Side-chain replacements in a minibinder against a bacterial metal-binding protein

The target, a bacterial metal-binding protein: MQINVSQLLKESIGATREYRVDEPADIIGDGNKYNVAGDCRLLRTDRSILATCSLKTEVALICCRCLCRFRYPLEIRFEEEFLPTLDILSGTPLPPPEESHAFTIDEHHTLDLSEAVRQYALMSVPMKELCDEDCAGICQSCGKNLNQGKCDCPAPEIDHRWSALTKLQ

The starting minibinder, 72 residues long: VERVEAMRDPSVILARVYYRDGNIALGKFNYRRRDGRVIEARLLKSQPRRGDRRLTEADYPEIARMIIRVLN

A model of the two together, with the target as the first chain:
């Protein structure tokens, strides 16, 4: 999700650009590409570009209780500042940001939204993904998906311990 | 604060904070490590995810402690 901002950097403070995103990306780090679509507003500030984005996608998740595959709608909204690394007019290097995790605009005046999109996508997905809030899970004896019907297994101890899937990350 | 989900991304901690009233906030944190363990988390930025609640300094001691517990 790369935007050339060389013209915007040359404009006065308060200048804006509208950029439409409509492209596939690996936004949750699972190796799959999901189509991300929406709008970003780029605002020229005194020393940076402020990107305000509202993006939508739909990711494929596996329910942590019943293990079914399901589609999860995901809204990615953020406002992040991108700091230039070269002065657009002089071409001289600019001081690095005080914060080592700050977003930057590269030496070619390219603003890349991909890392910000990934961060906010990851925060927007719960770590314990459920297909439904009331997911019944699987039978611990036979593995049947209890959302699809009852199993004939003997009544187990009432202890539906769900495994923490966080260790798979 | 009801609970926290958090993960280490290479340079920050990414977190979801669940409040008892049903609000959810997202937060990015700077962090410090000692012997591979997270020992400190400091808020960099937050935004609402459900509702309009952001993380504030009043929430920090509890949330930072919960993040450290979850990550270690």
């Amino acid at each position: 999700m790369q935007i050339n901002v060389s013209q915007l950097l040359k404009e006065s403070i308060g200048a804006t650009r509208e950029y439409r995103v409509d492209e596939p990306a690996d936004i949750i780090g699972d190796g799959n590409k999901y189509n991300v679509a929406g709008d970003c507003r780029l605002l020229r500030t005194d020393r940076s570009i402020l990107a305000t984005c509202s993006l939508k996608t739909e990711v494929a998740l596996i329910c942590c209780r019943c293990l079914c595959r399901f589609r999860y709608p995901l809204e990615i909204r953020f406002e992040e500042e991108f700091l230039p690394t070269l002065d657009i007019l002089s071409g001289t290097p600019l001081p690095p940001p005080e914060e080592s995790h700050a977003f930057t605009i590269d030496e070619h005046h390219t603003l890349d939204l991909s890392e910000a999109v990934r961060q906010y996508a990851l925060m927007s997905v719960p770590m314990k993904e459920l297909c439904d809030e009331d997911c019944a899970g699987i039978c611990q004896s036979c593995g049947k998906n209890l959302n699809q019907g009852k199993c004939d297994c003997p009544a187990p101890e009432i202890d539906h311990r769900w495994s923490a899937l966080t260790k798979l990350q | 604060v009801e609970r926290v989900e958090a993960m280490r991304d290479p340079s920050v901690i990414l977190a979801r904070v669940y409040y008892r009233d049903g609000n959810i906030a997202l937060g990015k944190f700077n962090y410090r490590r000692r012997d591979g363990r997270v020992i400190e988390a400091r808020l960099l930025k937050s935004q609402p995810r459900r509702g309009d609640r952001r993380l504030t300094e009043a929430d920090y001691p509890e949330i930072a402690r919960m993040i450290i517990r979850v990550l270690n």

The target's site combines a helix (Glu115 to Ser124), the loop after it (Val125 to Lys128), a strand (Arg77 to Glu80) and a loop carrying Glu99 and His101. The helix offers charged Glu115 and Arg118, then a largely nonpolar patch of Tyr120, Leu122 and Met123. The binder faces this surface with four strands. All structures and binding effects here are computed, not measured.

Each candidate is made from, and compared with, the best design so far, initially the starting one.

1. Q: Is complex formation with the target favoured or disfavoured by D9R, L44F and K45R together?

A: Strongly disfavoured, the prediction says. In the starting binder, Asp9 on the first strand forms a salt bridge with target Arg118. On the fourth strand, Leu44 rests against target His101 and Lys45 pairs with target Glu80. The candidate cannot be placed reliably, so its contacts are unknown. Reversing the charge beside Arg118 is a plausible cause, but the three effects cannot be separated.

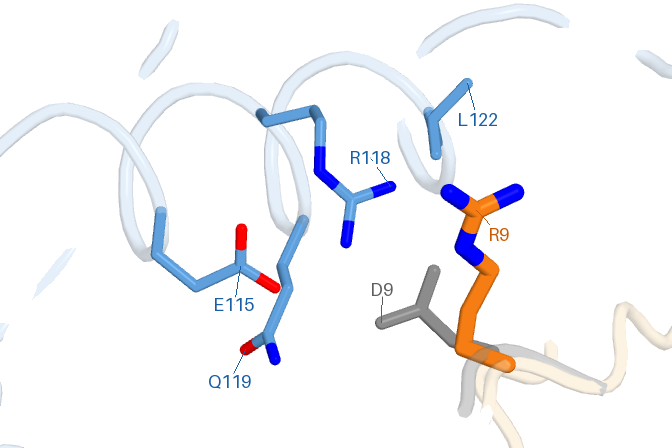
D9R overlaid on the earlier pose, with the old side chain gray, the new one orange, and target Glu115, Arg118, Gln119 and Leu122 blue. Here and below, any dashes link polar atoms that lie close in one sampled model; only those that persist from model to model count as bonds in the text.

2. Q: Is Y18V harmful or helpful?

A: Harmful, by prediction. Binder Tyr18, on the second strand, only grazes target Pro126, and the valine version yields no dependable complex. So light a contact does not explain the loss.

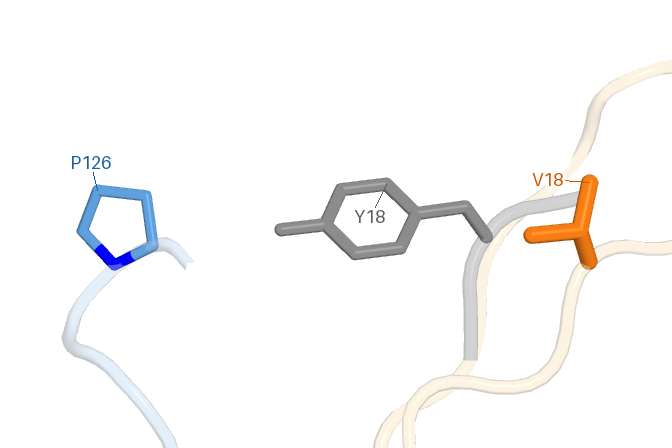
Y18V beside target Pro126.

3. Q: After D9Y, how well does this binder bind?

A: Far less well than before, as modelled. Tyrosine removes the negative charge that pairs with target Arg118 and adds a bulky ring. Its placement is uncertain, but the result suggests that aspartate suits this spot despite the like charge of target Glu115 nearby.

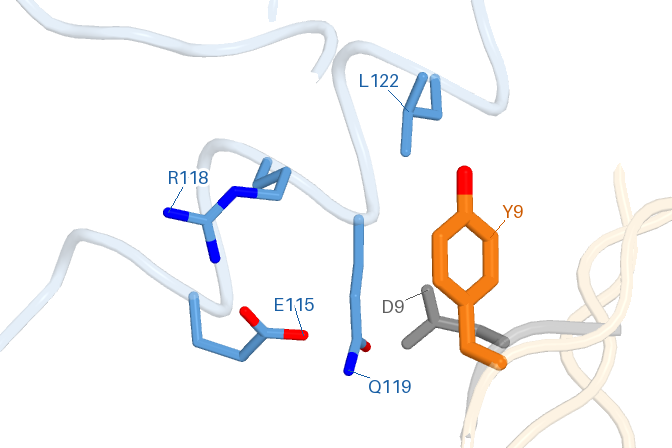
D9Y among target Glu115, Arg118, Gln119 and Leu122.

4. Q: Is complex formation favoured or disfavoured by K45G?

A: Disfavoured in the prediction. Binder Lys45 hydrogen-bonds to the backbone of target Glu79 and lies against Glu80 in a salt bridge. With glycine, no clear binding arrangement emerges. Losing the side chain probably costs packing, and glycine's flexibility may loosen the strand.

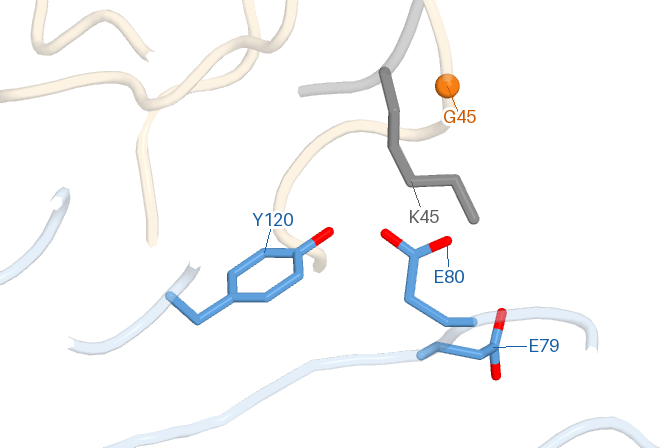
K45G overlaid on the earlier pose, with target Glu79, Glu80 and Tyr120.

5. Q: Is the combination of D9L, R16L and K45Q harmful or helpful?

A: Harmful, as computed. Binder Arg16, on the second strand, hydrogen-bonds to the backbone of target Met123 and Ser124, which a leucine side chain cannot do. The other replacements remove the charges facing target Arg118 and Glu80. Any of these losses could matter, and the new contacts are unresolved.

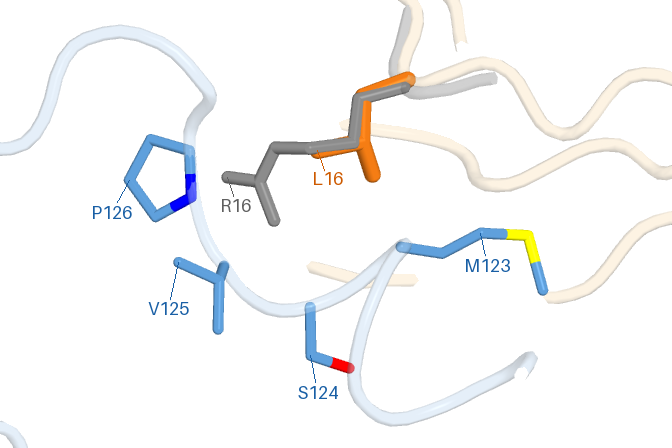
R16L overlaid on the earlier pose, with target Met123, Ser124, Val125 and Pro126.

6. Q: After S11L, V12L and R49F, how well does this binder bind?

A: Better than before, the prediction suggests. On the binder's fourth strand, Arg49 only brushes target Tyr72 and Ser124, whereas Phe49 settles against Ser124. Leu12 keeps valine's contact with target His101, while loop residue 11 trades its His101 contact for a faint one with Ser100. Better packing by the ring may contribute, though no replacement is tested alone. All three are carried forward.

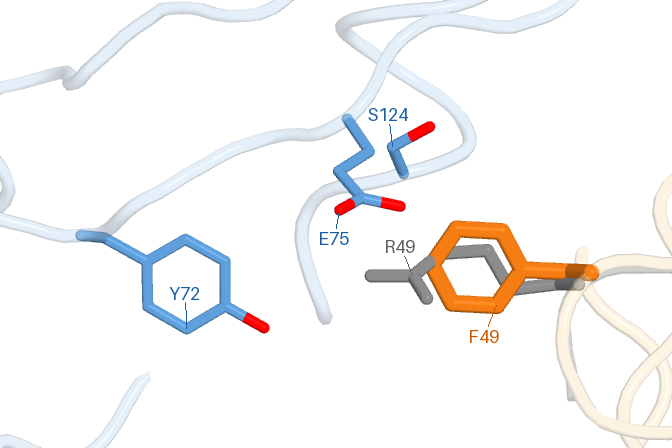
R49F near target Tyr72, Glu75 and Ser124.

7. Q: Is complex formation favoured or disfavoured by P10R?

A: Favoured, as modelled. Pro10, in the binder loop between the first two strands, has no lasting contact with the target. Arg10 reaches target Glu115 and forms a salt bridge, which seems to outweigh repulsion from target Arg118. Binder Asp9 and Arg10 now give each of these helix charges an opposite partner. P10R is kept.

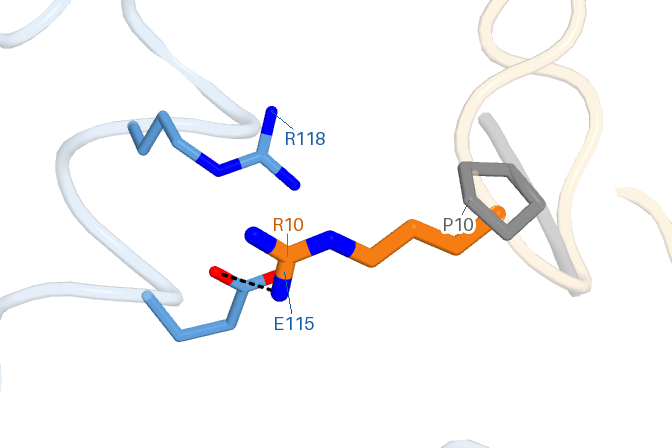
P10R with target Glu115 and Arg118.

8. Q: Is L44S harmful or helpful?

A: Very harmful, by prediction. Binder Leu44 lies against target His101, and the serine version finds no reliable fit. A small polar side chain probably cannot supply the nonpolar surface that leucine presents to this target loop.

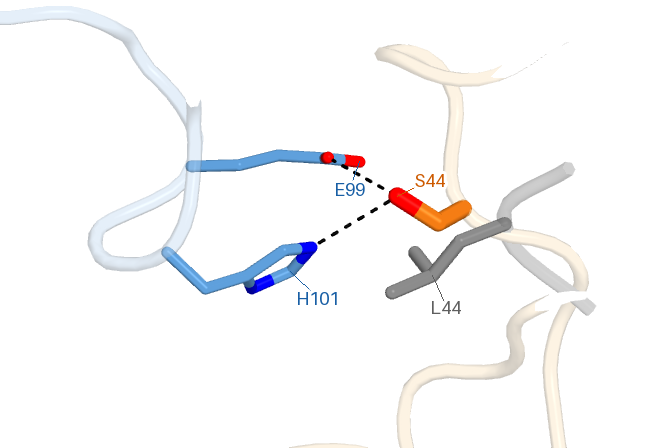
L44S beside target Glu99 and His101.

9. Q: After L11G, how well does this binder bind?

A: It is expected to bind better. Leu11 skims target Ser100 and Gly11 skims His101, so the larger changes lie elsewhere. Binder Arg10 gains packing against target Arg118, binder Leu26 against target Tyr120, and binder Leu44 shifts from target His101 to Glu99. Glycine allows backbone angles that other residues resist, which may let the loop and its neighbours settle. L11G is kept.

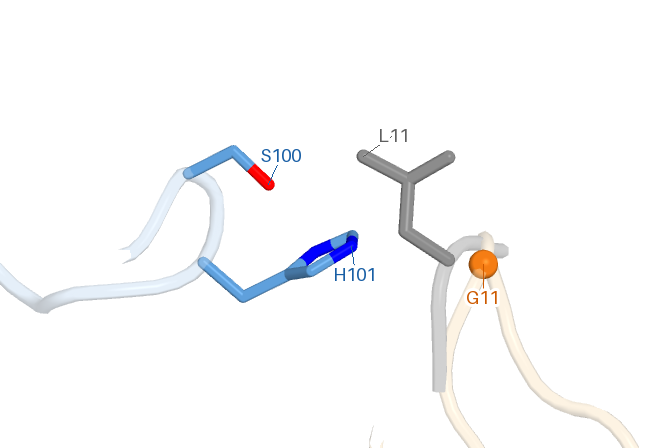
L11G beside target Ser100 and His101.

10. Q: Is complex formation favoured or disfavoured by G11N, L14D and R16F together?

A: Strongly disfavoured, as computed. Binder Leu14, on the second strand, covers target Leu122 and Met123, where burying an aspartate should be costly. Phe16 lacks arginine's hydrogen-bonding group, and Asn11 replaces the flexible loop glycine. With no trustworthy complex to inspect, all three remain suspects.

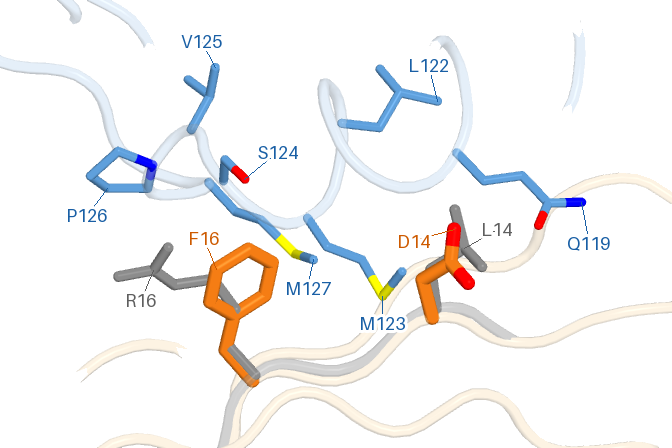
R16F and L14D overlaid on the earlier pose, with target Gln119 and Leu122 through Met127.

11. Q: Is the combination of G11S, L26V and Q47W harmful or helpful?

A: Very harmful in the prediction. Binder Gln47, on the fourth strand, hydrogen-bonds to the backbone of target Arg77 and touches Phe78 and Tyr120. Trp47 lies along target Arg77 to Glu79, without that bond or the Tyr120 contact. Val26 keeps leucine's partners and Ser11 hydrogen-bonds to target His101, while binder Leu44 returns to His101 and Arg10 loses its packing with target Arg118. The lost backbone bond may matter, but its share is unknown.

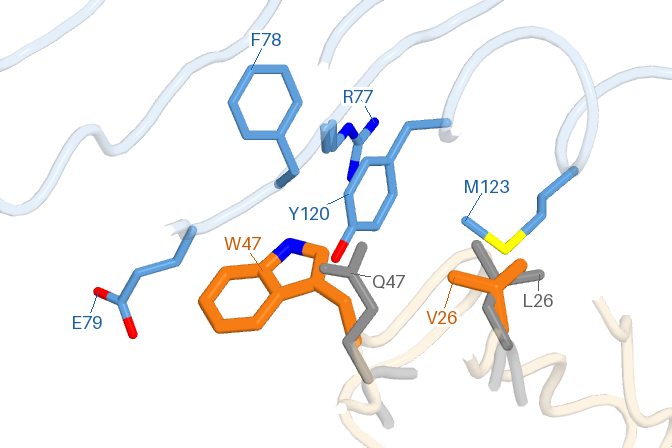
Q47W and L26V with target Arg77, Phe78, Glu79, Tyr120 and Met123.

12. Q: After L26F, how well does this binder bind?

A: About as well as before, by prediction. On the binder's third strand, Phe26 keeps leucine's contacts with target Tyr120 and Met123 and adds Ser124. Binder Gln47 gains a hydrogen bond to Tyr120, but binder Arg42 loses its salt bridge with target Glu99. These changes may cancel, and Leu26 stays.

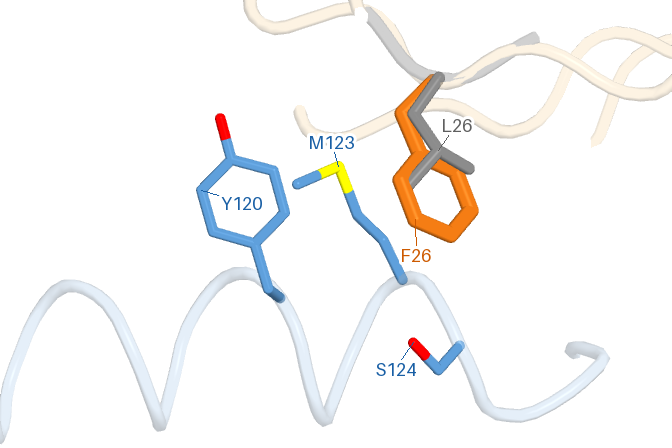
L26F against target Tyr120, Met123 and Ser124.

13. Q: Is complex formation favoured or disfavoured by L26Y?

A: Disfavoured, as modelled. Tyrosine brings the same contact changes as phenylalanine and also hydrogen-bonds to target Ser124. However, binder Phe49 loses its hold on Ser124, and binder Gln47 moves its backbone bond from target Arg77 to Glu79. The added hydroxyl seems to disturb more than its bond repays.

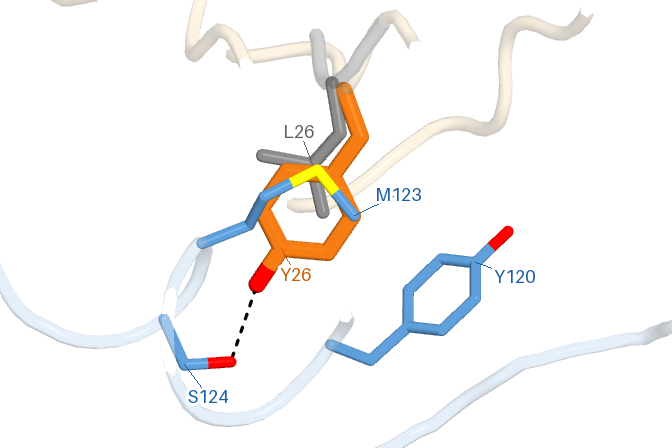
L26Y against target Tyr120, Met123 and Ser124.

14. Q: Is the combination of F29H, L44I and A58D harmful or helpful?

A: Very harmful, as computed. Of these binder residues, only Leu44 steadily touches the target, at Glu99, and the candidate's placement is uncertain. Isoleucine's branching may fit poorly, or the changes at strand residue 29 and helix residue 58 may unsettle the fold. The contacts cannot decide the matter.

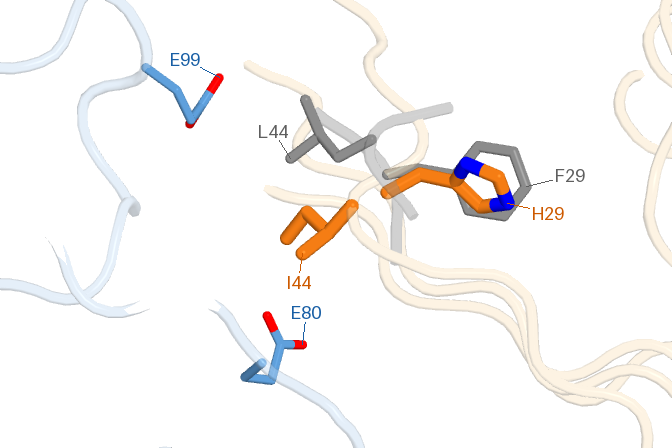
L44I and F29H overlaid on the earlier pose, with target Glu80 and Glu99.

15. Q: After L12T, A15Y and L26W, how well does this binder bind?

A: It is expected to bind far less well. Binder Ala15, on the second strand, just reaches target Met123, which Leu26 also contacts. Two large rings could crowd this region, and Thr12 offers target His101 less nonpolar surface than leucine. No dependable structure is available to distinguish these possibilities.

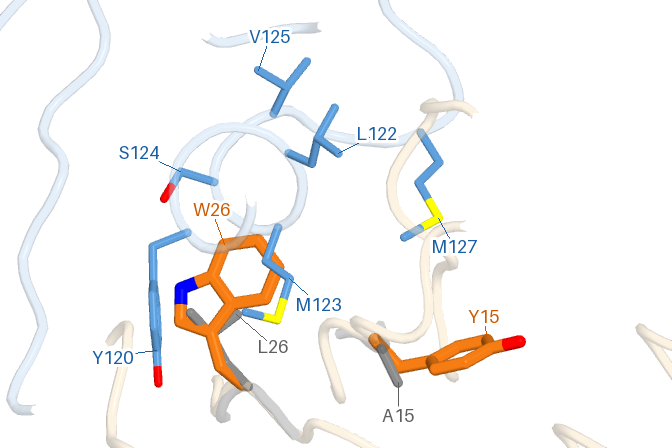
L26W and A15Y overlaid on the earlier pose, with target Tyr120, Leu122 through Val125, and Met127.

16. Q: Is complex formation favoured or disfavoured by K45N?

A: Neither; predicted formation is essentially unaffected. Asn45 keeps lysine's bond to the target Glu79 backbone and its packing against Glu80, adding hydrogen bonds to Glu80 and Tyr120. Meanwhile, binder Leu26 loses contact with Tyr120, and binder Gln47 shifts its backbone bond from target Arg77 to Glu79. Together with K45G, this suggests that position 45 needs a side chain but not necessarily a charge. Lys45 stays.

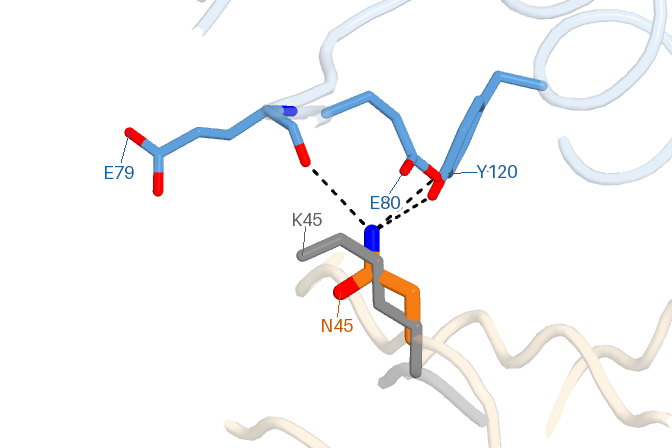
K45N with target Glu79, Glu80 and Tyr120.

17. Q: Is A6E harmful or helpful?

A: Harmful, the prediction indicates. On the binder's first strand, alanine and glutamate alike make only glancing contact with target Met127. The cost may be indirect, since binder Met7 loses its packing against Met127 and binder Leu44 slips from target Glu99 to His101.

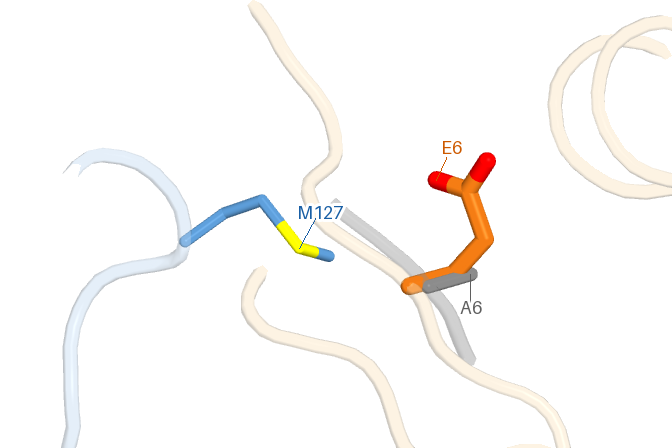
A6E beside target Met127.

The best design overall is candidate 9: VERVEAMRDRGLILARVYYRDGNIALGKFNYRRRDGRVIEARLLKSQPFRGDRRLTEADYPEIARMIIRVLN

It carries P10R, S11G, V12L and R49F relative to the start. It is predicted to bind far better, with a confidently modelled interface.

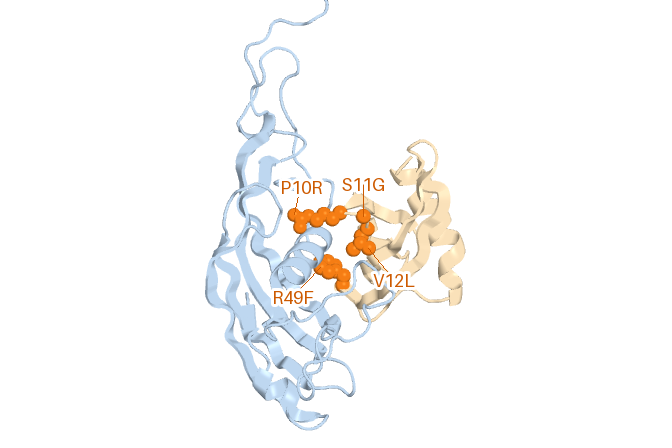
The final complex, with the target pale blue, the binder pale orange and side chains that differ from the start as orange spheres.

The predictions favour a binder that matches the target helix's charges, with Asp9 facing target Arg118 and Arg10 facing target Glu115, followed by a flexible Gly11. They favour nonpolar side chains elsewhere: Leu14 and Leu26 around target Met123, Leu12 and Leu44 at the target's Glu99 to His101 loop, Met7 at target Met127 and Phe49 at target Ser124. Binder Glu5, Arg16, Lys45 and Gln47 hydrogen-bond to the target backbone, while binder Lys28 and Arg42 pair with target Glu80 and Glu99. Support for positions 12, 14, 16, 47 and 49 comes only from contacts and combined replacements, and for 5, 7, 28 and 42 from contacts alone.

Phenylalanine at binder position 26 and asparagine at 45 appear tolerated. The predictions argue against giving up Asp9, and against glutamate at 6, valine at 18, tyrosine at 26, serine at 44 and glycine at 45.